User: The target is an EVE domain-containing protein from Bacteroidota.

Target sequence: MCSMHSGAHNLEHLTKHASLAVGVRRSELREGDVLMLYTRNSVYTARFLGKGRFAVTGGWFDLNTGSPDEIAITGSTWGGKCIHRELVASPGMRVEFGNRVVTSVLQRVVRIPATLLN

Starting binder sequence: PEVEIELKFNGKVIHKETIKPDPNFDKNDPDERFKLQLKIGVELLKKYGKRFDPSGKSDYRIILEKIKLPDGRIRLIITVFIDTGIVIIRITIN

Folding the sequences together gives this model.
Amino acid sequence: MCSMHSGAHNLEHLTKHASLAVGVRRSELREGDVLMLYTRNSVYTARFLGKGRFAVTGGWFDLNTGSPDEIAITGSTWGGKCIHRELVASPGMRVEFGNRVVTSVLQRVVRIPATLLN
Amino acid sequence: PEVEIELKFNGKVIHKETIKPDPNFDKNDPDERFKLQLKIGVELLKKYGKRFDPSGKSDYRIILEKIKLPDGRIRLIITVFIDTGIVIIRITIN
Repeated sequence: MCSMHSGAHNLEHLTKHASLAVGVRRSELREGDVLMLYTRNSVYTARFLGKGRFAVTGGWFDLNTGSPDEIAITGSTWGGKCIHRELVASPGMRVEFGNRVVTSVLQRVVRIPATLLN
Repeated sequence: PEVEIELKFNGKVIHKETIKPDPNFDKNDPDERFKLQLKIGVELLKKYGKRFDPSGKSDYRIILEKIKLPDGRIRLIITVFIDTGIVIIRITIN
């Protein structure tokens, strides 16, 4: 099977999930919003700073940086090959950060609007 | 409603097409728009895949972007970073 047939199959799979997802879309975010990303292995907290940047703590970042770390979120993916940029996070998918760190599968996603945080 | 399709590989236009969807297509339904744009993208990757990936074993990465143009039209951009270069598929619903 050539790689582009594999890529097309991955794209179909990703878009089926994206079409049905109840996750957080990039266009919904406002500066100061906080995302709680519950993975199989850890919990990430990501505060949106505007301009595609997030202050992220938890998970990989607690173990590998001096959290919080300011970074982009590339989008949601099933396995890293096909990323849906508009879907920042969705249950049943993984999140890729700008440094290419990919979470385990998200169990739950919670968005706390900035207006509820002051 | 018309759907404009453009496929570029390494900056060269490989395919350009304008089609009309089925008469029952509801361009105001975001899910129907996305499904149509995606079906087109999938078909193009399958049809032209050997041109982009003659070895059949290239590594690749696909980024999906949905853009609302200033005039309200919806464009899906599928960017494929592949060992042989960059594929860009733009699918715009008028």

All structures and binding effects here are predicted, not measured.

The first candidate carries F34H and G49I in the binder's first helix, where F34 rests on target T15 and G49 grazes target M4. Does binding get worse or better?

Model: Worse, by prediction, so the starting design remains the current lead. I49 reaches target M4, but H34 has no stable partner, and binder L45 loses target A8. These losses may outweigh the gain, though neither mutation can be blamed alone.

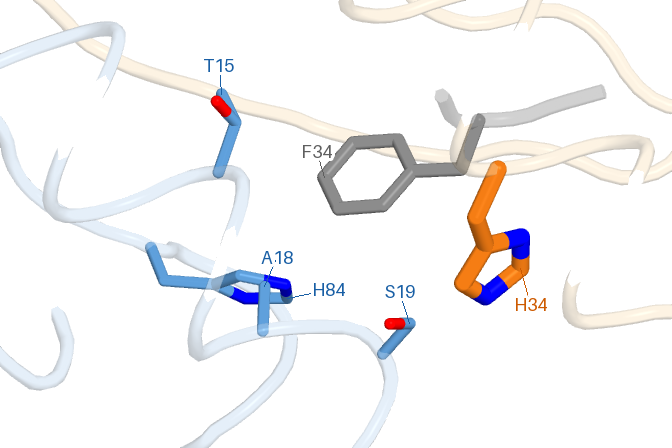
F34H near target T15, A18, S19 and H84, with the old side chain gray, the new one orange and target residues blue. Here and below, any dashes link polar atoms that lie close in one sampled model; only those that persist from model to model count as bonds in the text.

User: Binder E65, on strand 3, forms a salt bridge with target R85. Would E65D tighten or loosen the grip?

Model: Tighten it, the prediction says, and E65D joins the current lead. D65 keeps the bridge, and neighboring L64 gains target L14. The shorter acid may let the strand sit more snugly.

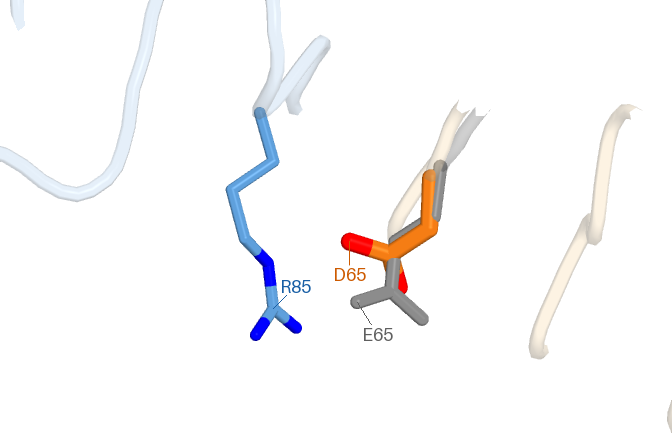
E65D beside target R85.

User: In the binder's helix, L38 touches target T15 and L45 touches target A8. Does L38E with L45N give better affinity than the current lead?

Model: No, poorer predicted affinity. The binder shifts, with E38 meeting target L14 and N45 holding nothing steadily. Polar side chains probably suit this largely nonpolar face less well than leucines.

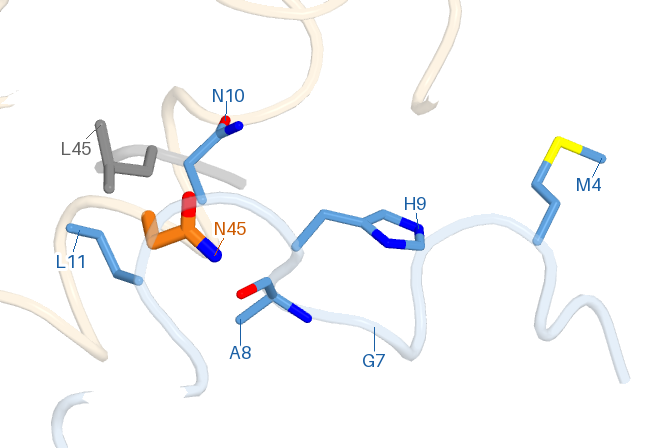
L45N with target M4, G7, A8 and L11.

User: Binder F81, on strand 4, has no lasting target contact. Indicate whether F81K raises, lowers or preserves binding.

Model: It is predicted to preserve it, and is not kept. Lysine also finds no partner, which may explain the tolerance.

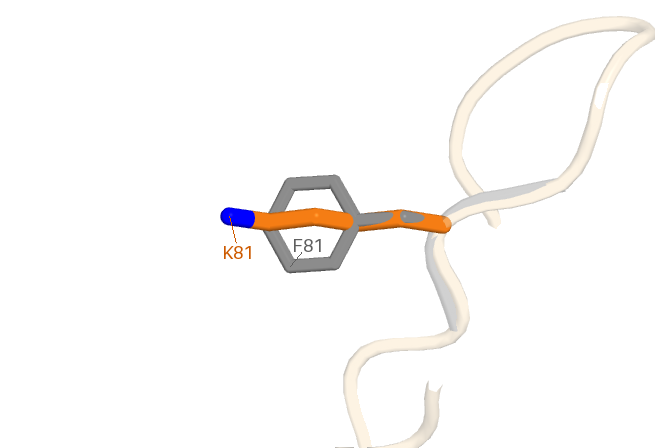
F81K, with no target residue close enough to draw.

User: Binder Y60, on strand 3, lies against target S3, M4, S6, G7 and K81, and hydrogen-bonds to S6, G7 and N10. Is the Y60Q candidate a stronger binder?

Model: No, it is modelled as weaker. Glutamine keeps hydrogen bonds to target S6 and G7 but loses the packing, and binder D53 and G56 lose bonds to target S3. The ring seems to anchor this region.

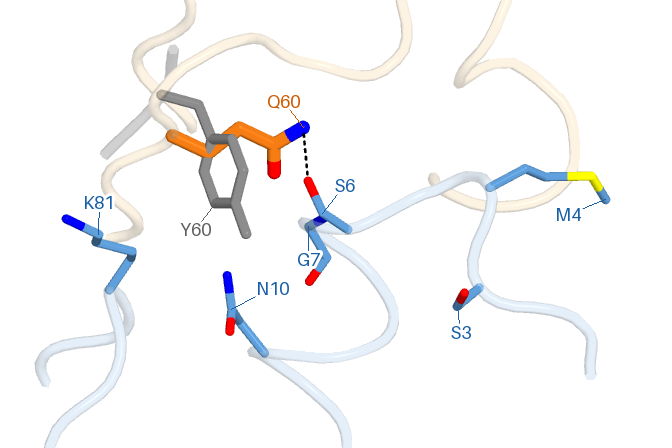
Y60Q among target S3, M4, S6, G7, N10 and K81.

User: Neither binder F81 nor V87, on strand 5, steadily touches the target. Is binding worse or better with F81P and V87I?

Model: The computed result is worse. I87 only brushes target M4, which binder F52 loses. Since position 81 tolerates lysine, proline may be disturbing the strand's backbone, though V87I could contribute.

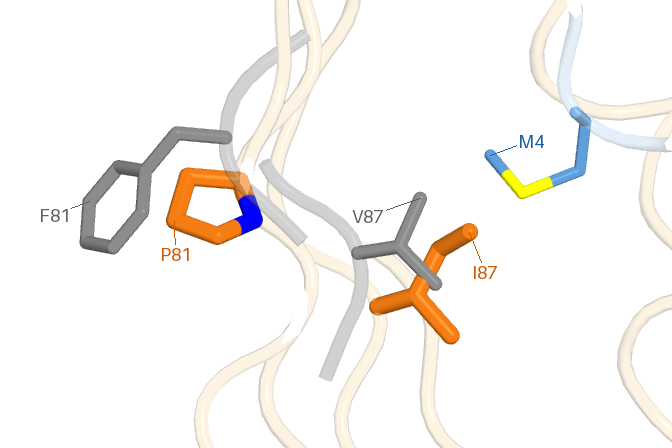
V87I and F81P with target M4.

User: Binder V42, in the helix, touches target L11 and E12. Binder L64, on strand 3, touches target L11, L14 and H84 and pairs its backbone with I83 and R85. Would V42I with L64I tighten or loosen the grip?

Model: Neither, as modelled, so the current lead stands. I42 keeps both partners, while I64 retains target L11 and the backbone pairing but loses L14 and H84. These similar side chains apparently preserve enough.

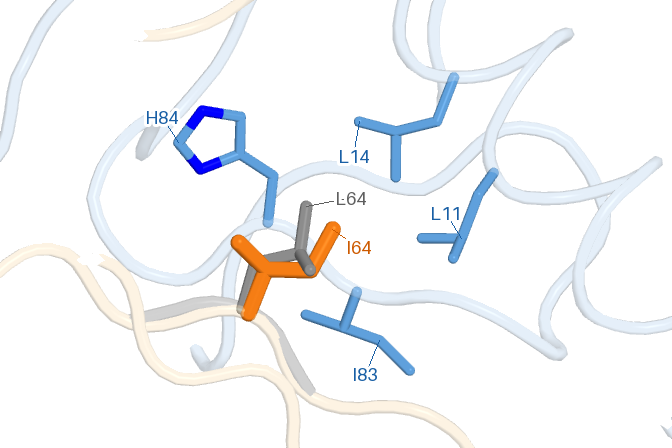
L64I with target L11, L14, I83 and H84.

User: Binder loop residue D53 hydrogen-bonds to target S3, and binder Y60 to target S6, G7 and N10. Does D53L with Y60W improve on the current lead's affinity?

Model: No, poorer affinity is expected. L53 lies against target S3 and M4, and W60 covers much of tyrosine's site, but both lose their hydrogen bonds. Bulk alone seems a poor substitute.

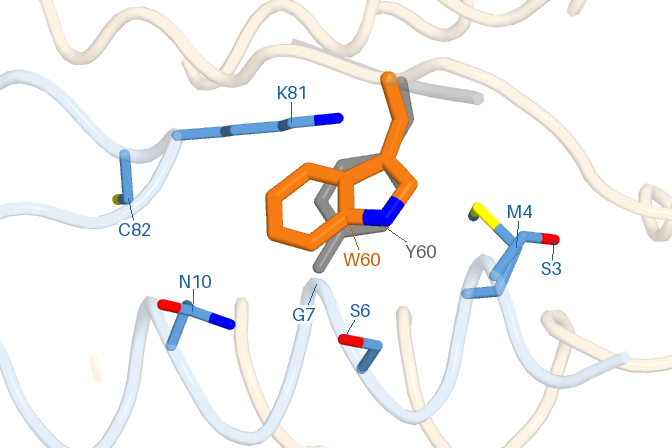
Y60W among target S3, S6, G7, N10 and K81.

User: Binder V42 touches target L11 and E12, while binder I67, on strand 3, has no stable contact. Does V42A with I67E raise, lower or preserve binding?

Model: It raises predicted binding, and both mutations enter the current lead. A42 meets target A8 and E12, while E67 has no steady partner. Binder L38 gains target L14 and binder L45 gains target G7, although some contacts with target S3 and M4 go. Alanine may let the helices settle together, but its effect cannot be separated from that of I67E.

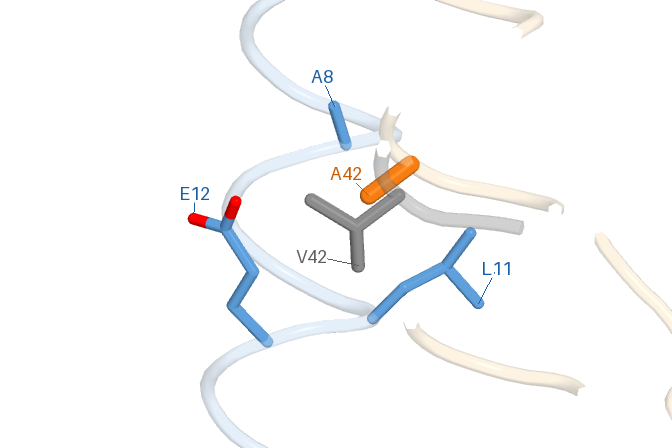
V42A facing target A8, L11 and E12.

User: Binder D59, in a loop, forms a salt bridge with target K81. Is the D59K candidate stronger?

Model: No, it is predicted to bind more weakly. The bridge disappears and K59 finds no replacement. Putting a positive charge near another likely adds to the cost.

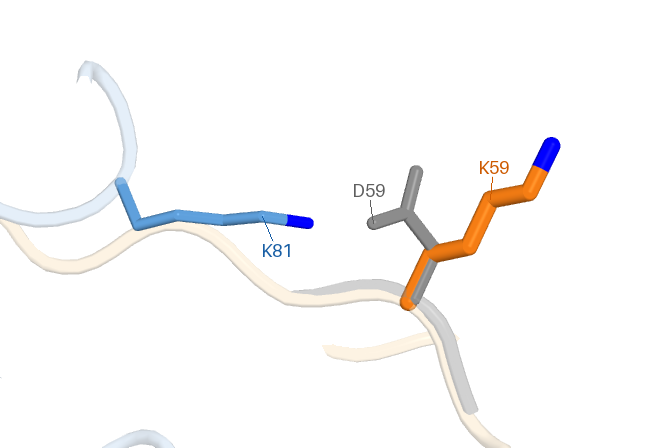
D59K near target K81.

User: Binder K12, on strand 2, makes no consistent target contact. Does K12N make binding worse or better?

Model: Most likely neither, by prediction, and it is not carried forward. N12 also stays out of the interface. Binder D31 gains contact with target S19, without evident benefit.

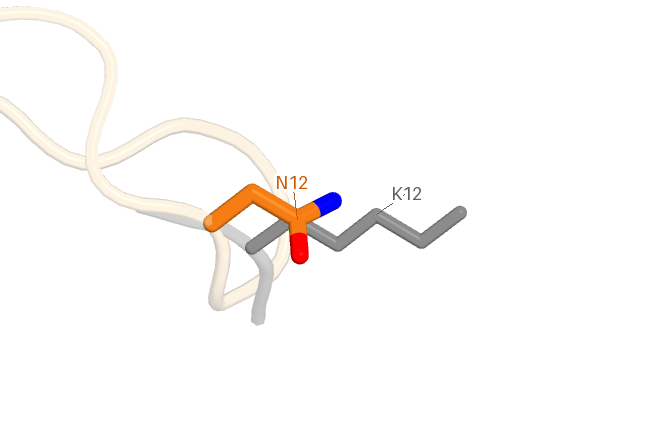
K12N, with no target residue near enough to show.

User: Binder K35, in the helix, leans on target T15. Would K35R tighten or loosen the grip?

Model: Neither is expected, so K35 stays. Arginine touches the same threonine, suggesting that either long, positive side chain serves.

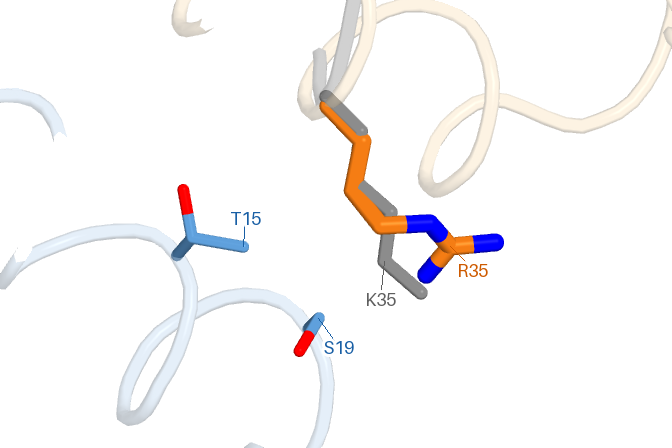
K35R with target T15 and S19.

User: In the same helix, binder D31 touches target L20 and hydrogen-bonds to its backbone, while binder F34 now touches target L14, A18 and H84. Does D31V with F34L give better affinity than the current lead?

Model: Yes, better predicted affinity, and both are kept. V31 sits against target L20 and A21, and L34 against target L20 and H84. Together they plausibly form a nonpolar patch worth more than the lost hydrogen bond.

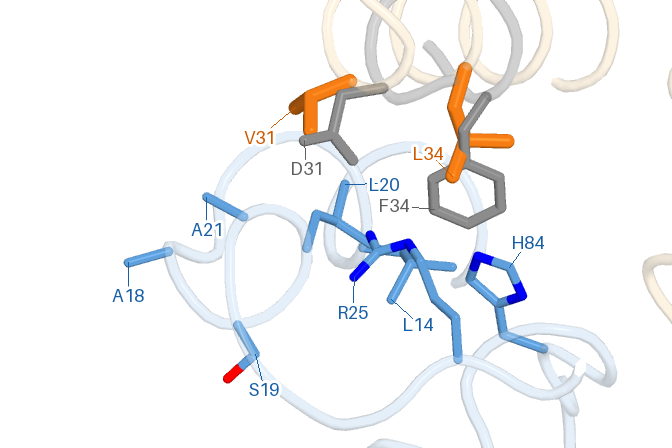
D31V and F34L with target L14, A18, L20, A21 and H84.

User: Binder L34 touches target L20 and H84, and binder I82, on strand 4, touches target M4. Indicate whether L34N with I82M raises, lowers or preserves binding.

Model: It lowers modelled binding. M82 still reaches target M4, but N34 disengages and binder V31 loses target L20 and A21. Breaking the nonpolar patch is the likelier cause, though the mutations come together.

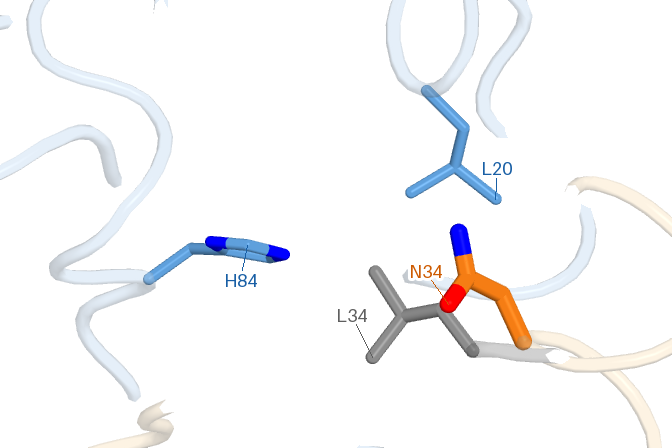
L34N near target L20 and H84.

User: Binder K35 touches target T15 and L20, and binder L45 touches target A8. Is the candidate with K35R and L45R stronger?

Model: No, it is predicted to be far weaker. The binder repositions, R35 loses steady contact, and R45 meets target M1 instead of A8. K35R alone is neutral in an earlier design, which points to L45R: a long, charged side chain probably fits poorly against that alanine.

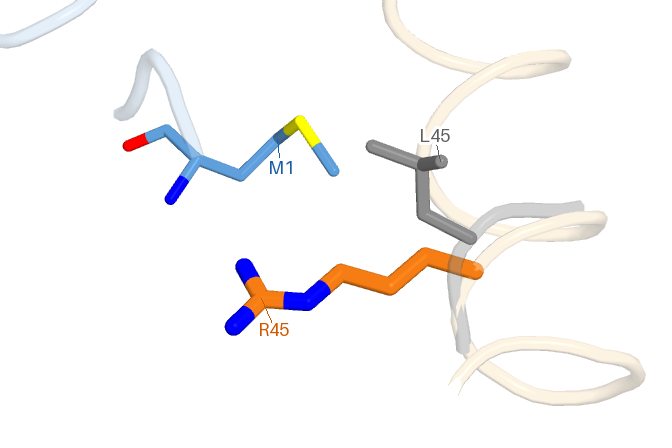
L45R near target M1, with the old binder laid onto the new pose.

User: Binder L64 now touches target C82, I83 and H84, with backbone bonds to I83 and R85. Is binding worse or better with L64I alone?

Model: Neither, according to the prediction, so L64 stays. I64 touches target L11, C82 and H84 and keeps the backbone bonds, so the change in branching seems to matter little.

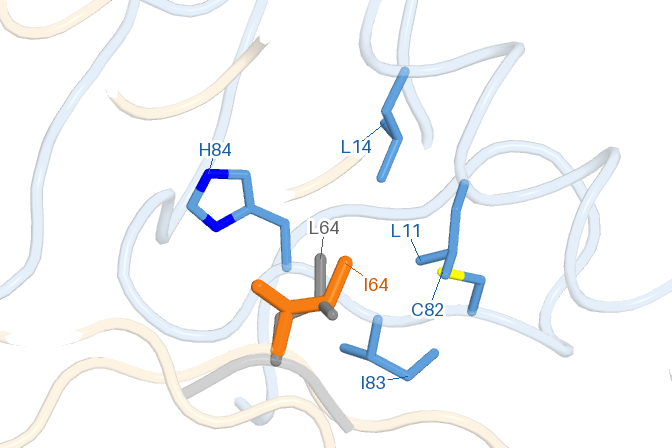
L64I among target L11, L14, C82, I83 and H84.

User: Binder L64 has those same contacts, and binder D65 bridges to target R85. Would L64M with D65E tighten or loosen the grip?

Model: Loosen it, as computed. M64 touches target L14 and H84, and the backbone bonds and salt bridge survive, but binder V31 and L34 trade target L20 for A18. Undoing the favorable E65D probably contributes, while methionine's share is unclear.

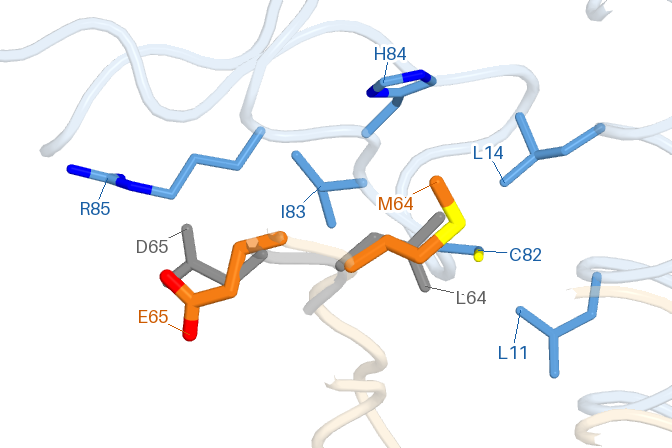
L64M and D65E with target L14, C82, I83, H84 and R85.

User: Binder L34 touches target L20 and H84, and the backbone of binder loop residue S58 hydrogen-bonds to target S3. Does L34V with S58D give better affinity than the current lead?

Model: No, far poorer predicted affinity. V34 only skims target A18, and D58 hardly reaches target S3. Binder V31 loses target L20 and A21, and binder G56 loses a bond to target S3. Weakening two separate anchors at once may explain the size of the drop.

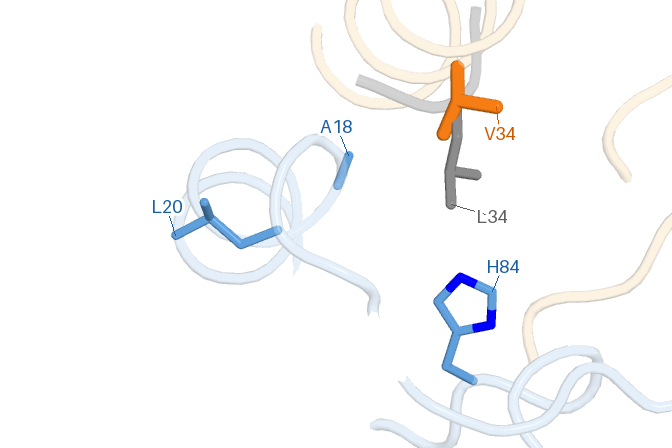
L34V near target A18, L20 and H84.

User: Which design is best overall?

Model: The current lead, carrying D31V, F34L, V42A, E65D and I67E. It is predicted to bind far better than the starting design, and its interface is modelled with confidence.

Final sequence: PEVEIELKFNGKVIHKETIKPDPNFDKNDPVERLKLQLKIGAELLKKYGKRFDPSGKSDYRIILDKEKLPDGRIRLIITVFIDTGIVIIRITIN

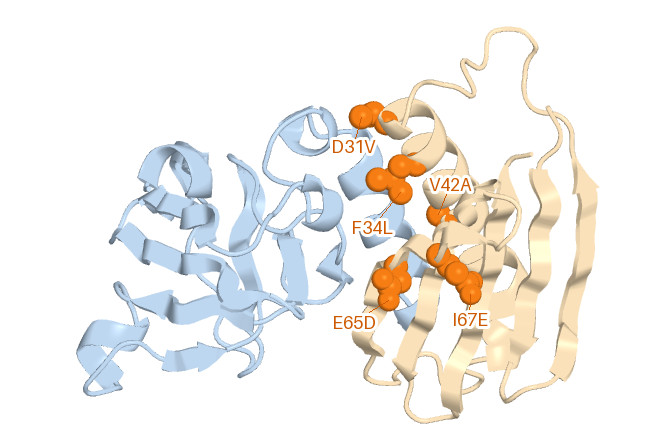
The final complex, with the target pale blue, the binder pale orange and side chains that differ from the start as orange spheres.

User: What does this target want from a binder?

Model: The predictions favor a strand that pairs, through the backbones of binder I62 and L64, with target K81, I83 and R85. Leucine or isoleucine serves at 64. Acids at binder 59 and 65 meet target K81 and R85, with aspartate preferred at 65. Tyrosine at binder 60 supplies both packing and hydrogen bonds, while the preceding loop holds target S3, and binder F52, V80 and I82 surround target M4.

Along the binder's helix, they favor a mostly nonpolar face: valine at 31 and leucine at 34 around target L20, leucine at 38 against target L14 and T15, and alanine at 42 and leucine at 45 by target A8.

They disfavor lysine at binder 59 and glutamine at 60. With less certainty, because the mutations come in pairs, they also argue against polar or charged residues at binder 34, 38 and 45, proline in strand 4, and changes that cost the loop its hydrogen bonds to target S3 while weakening another anchor.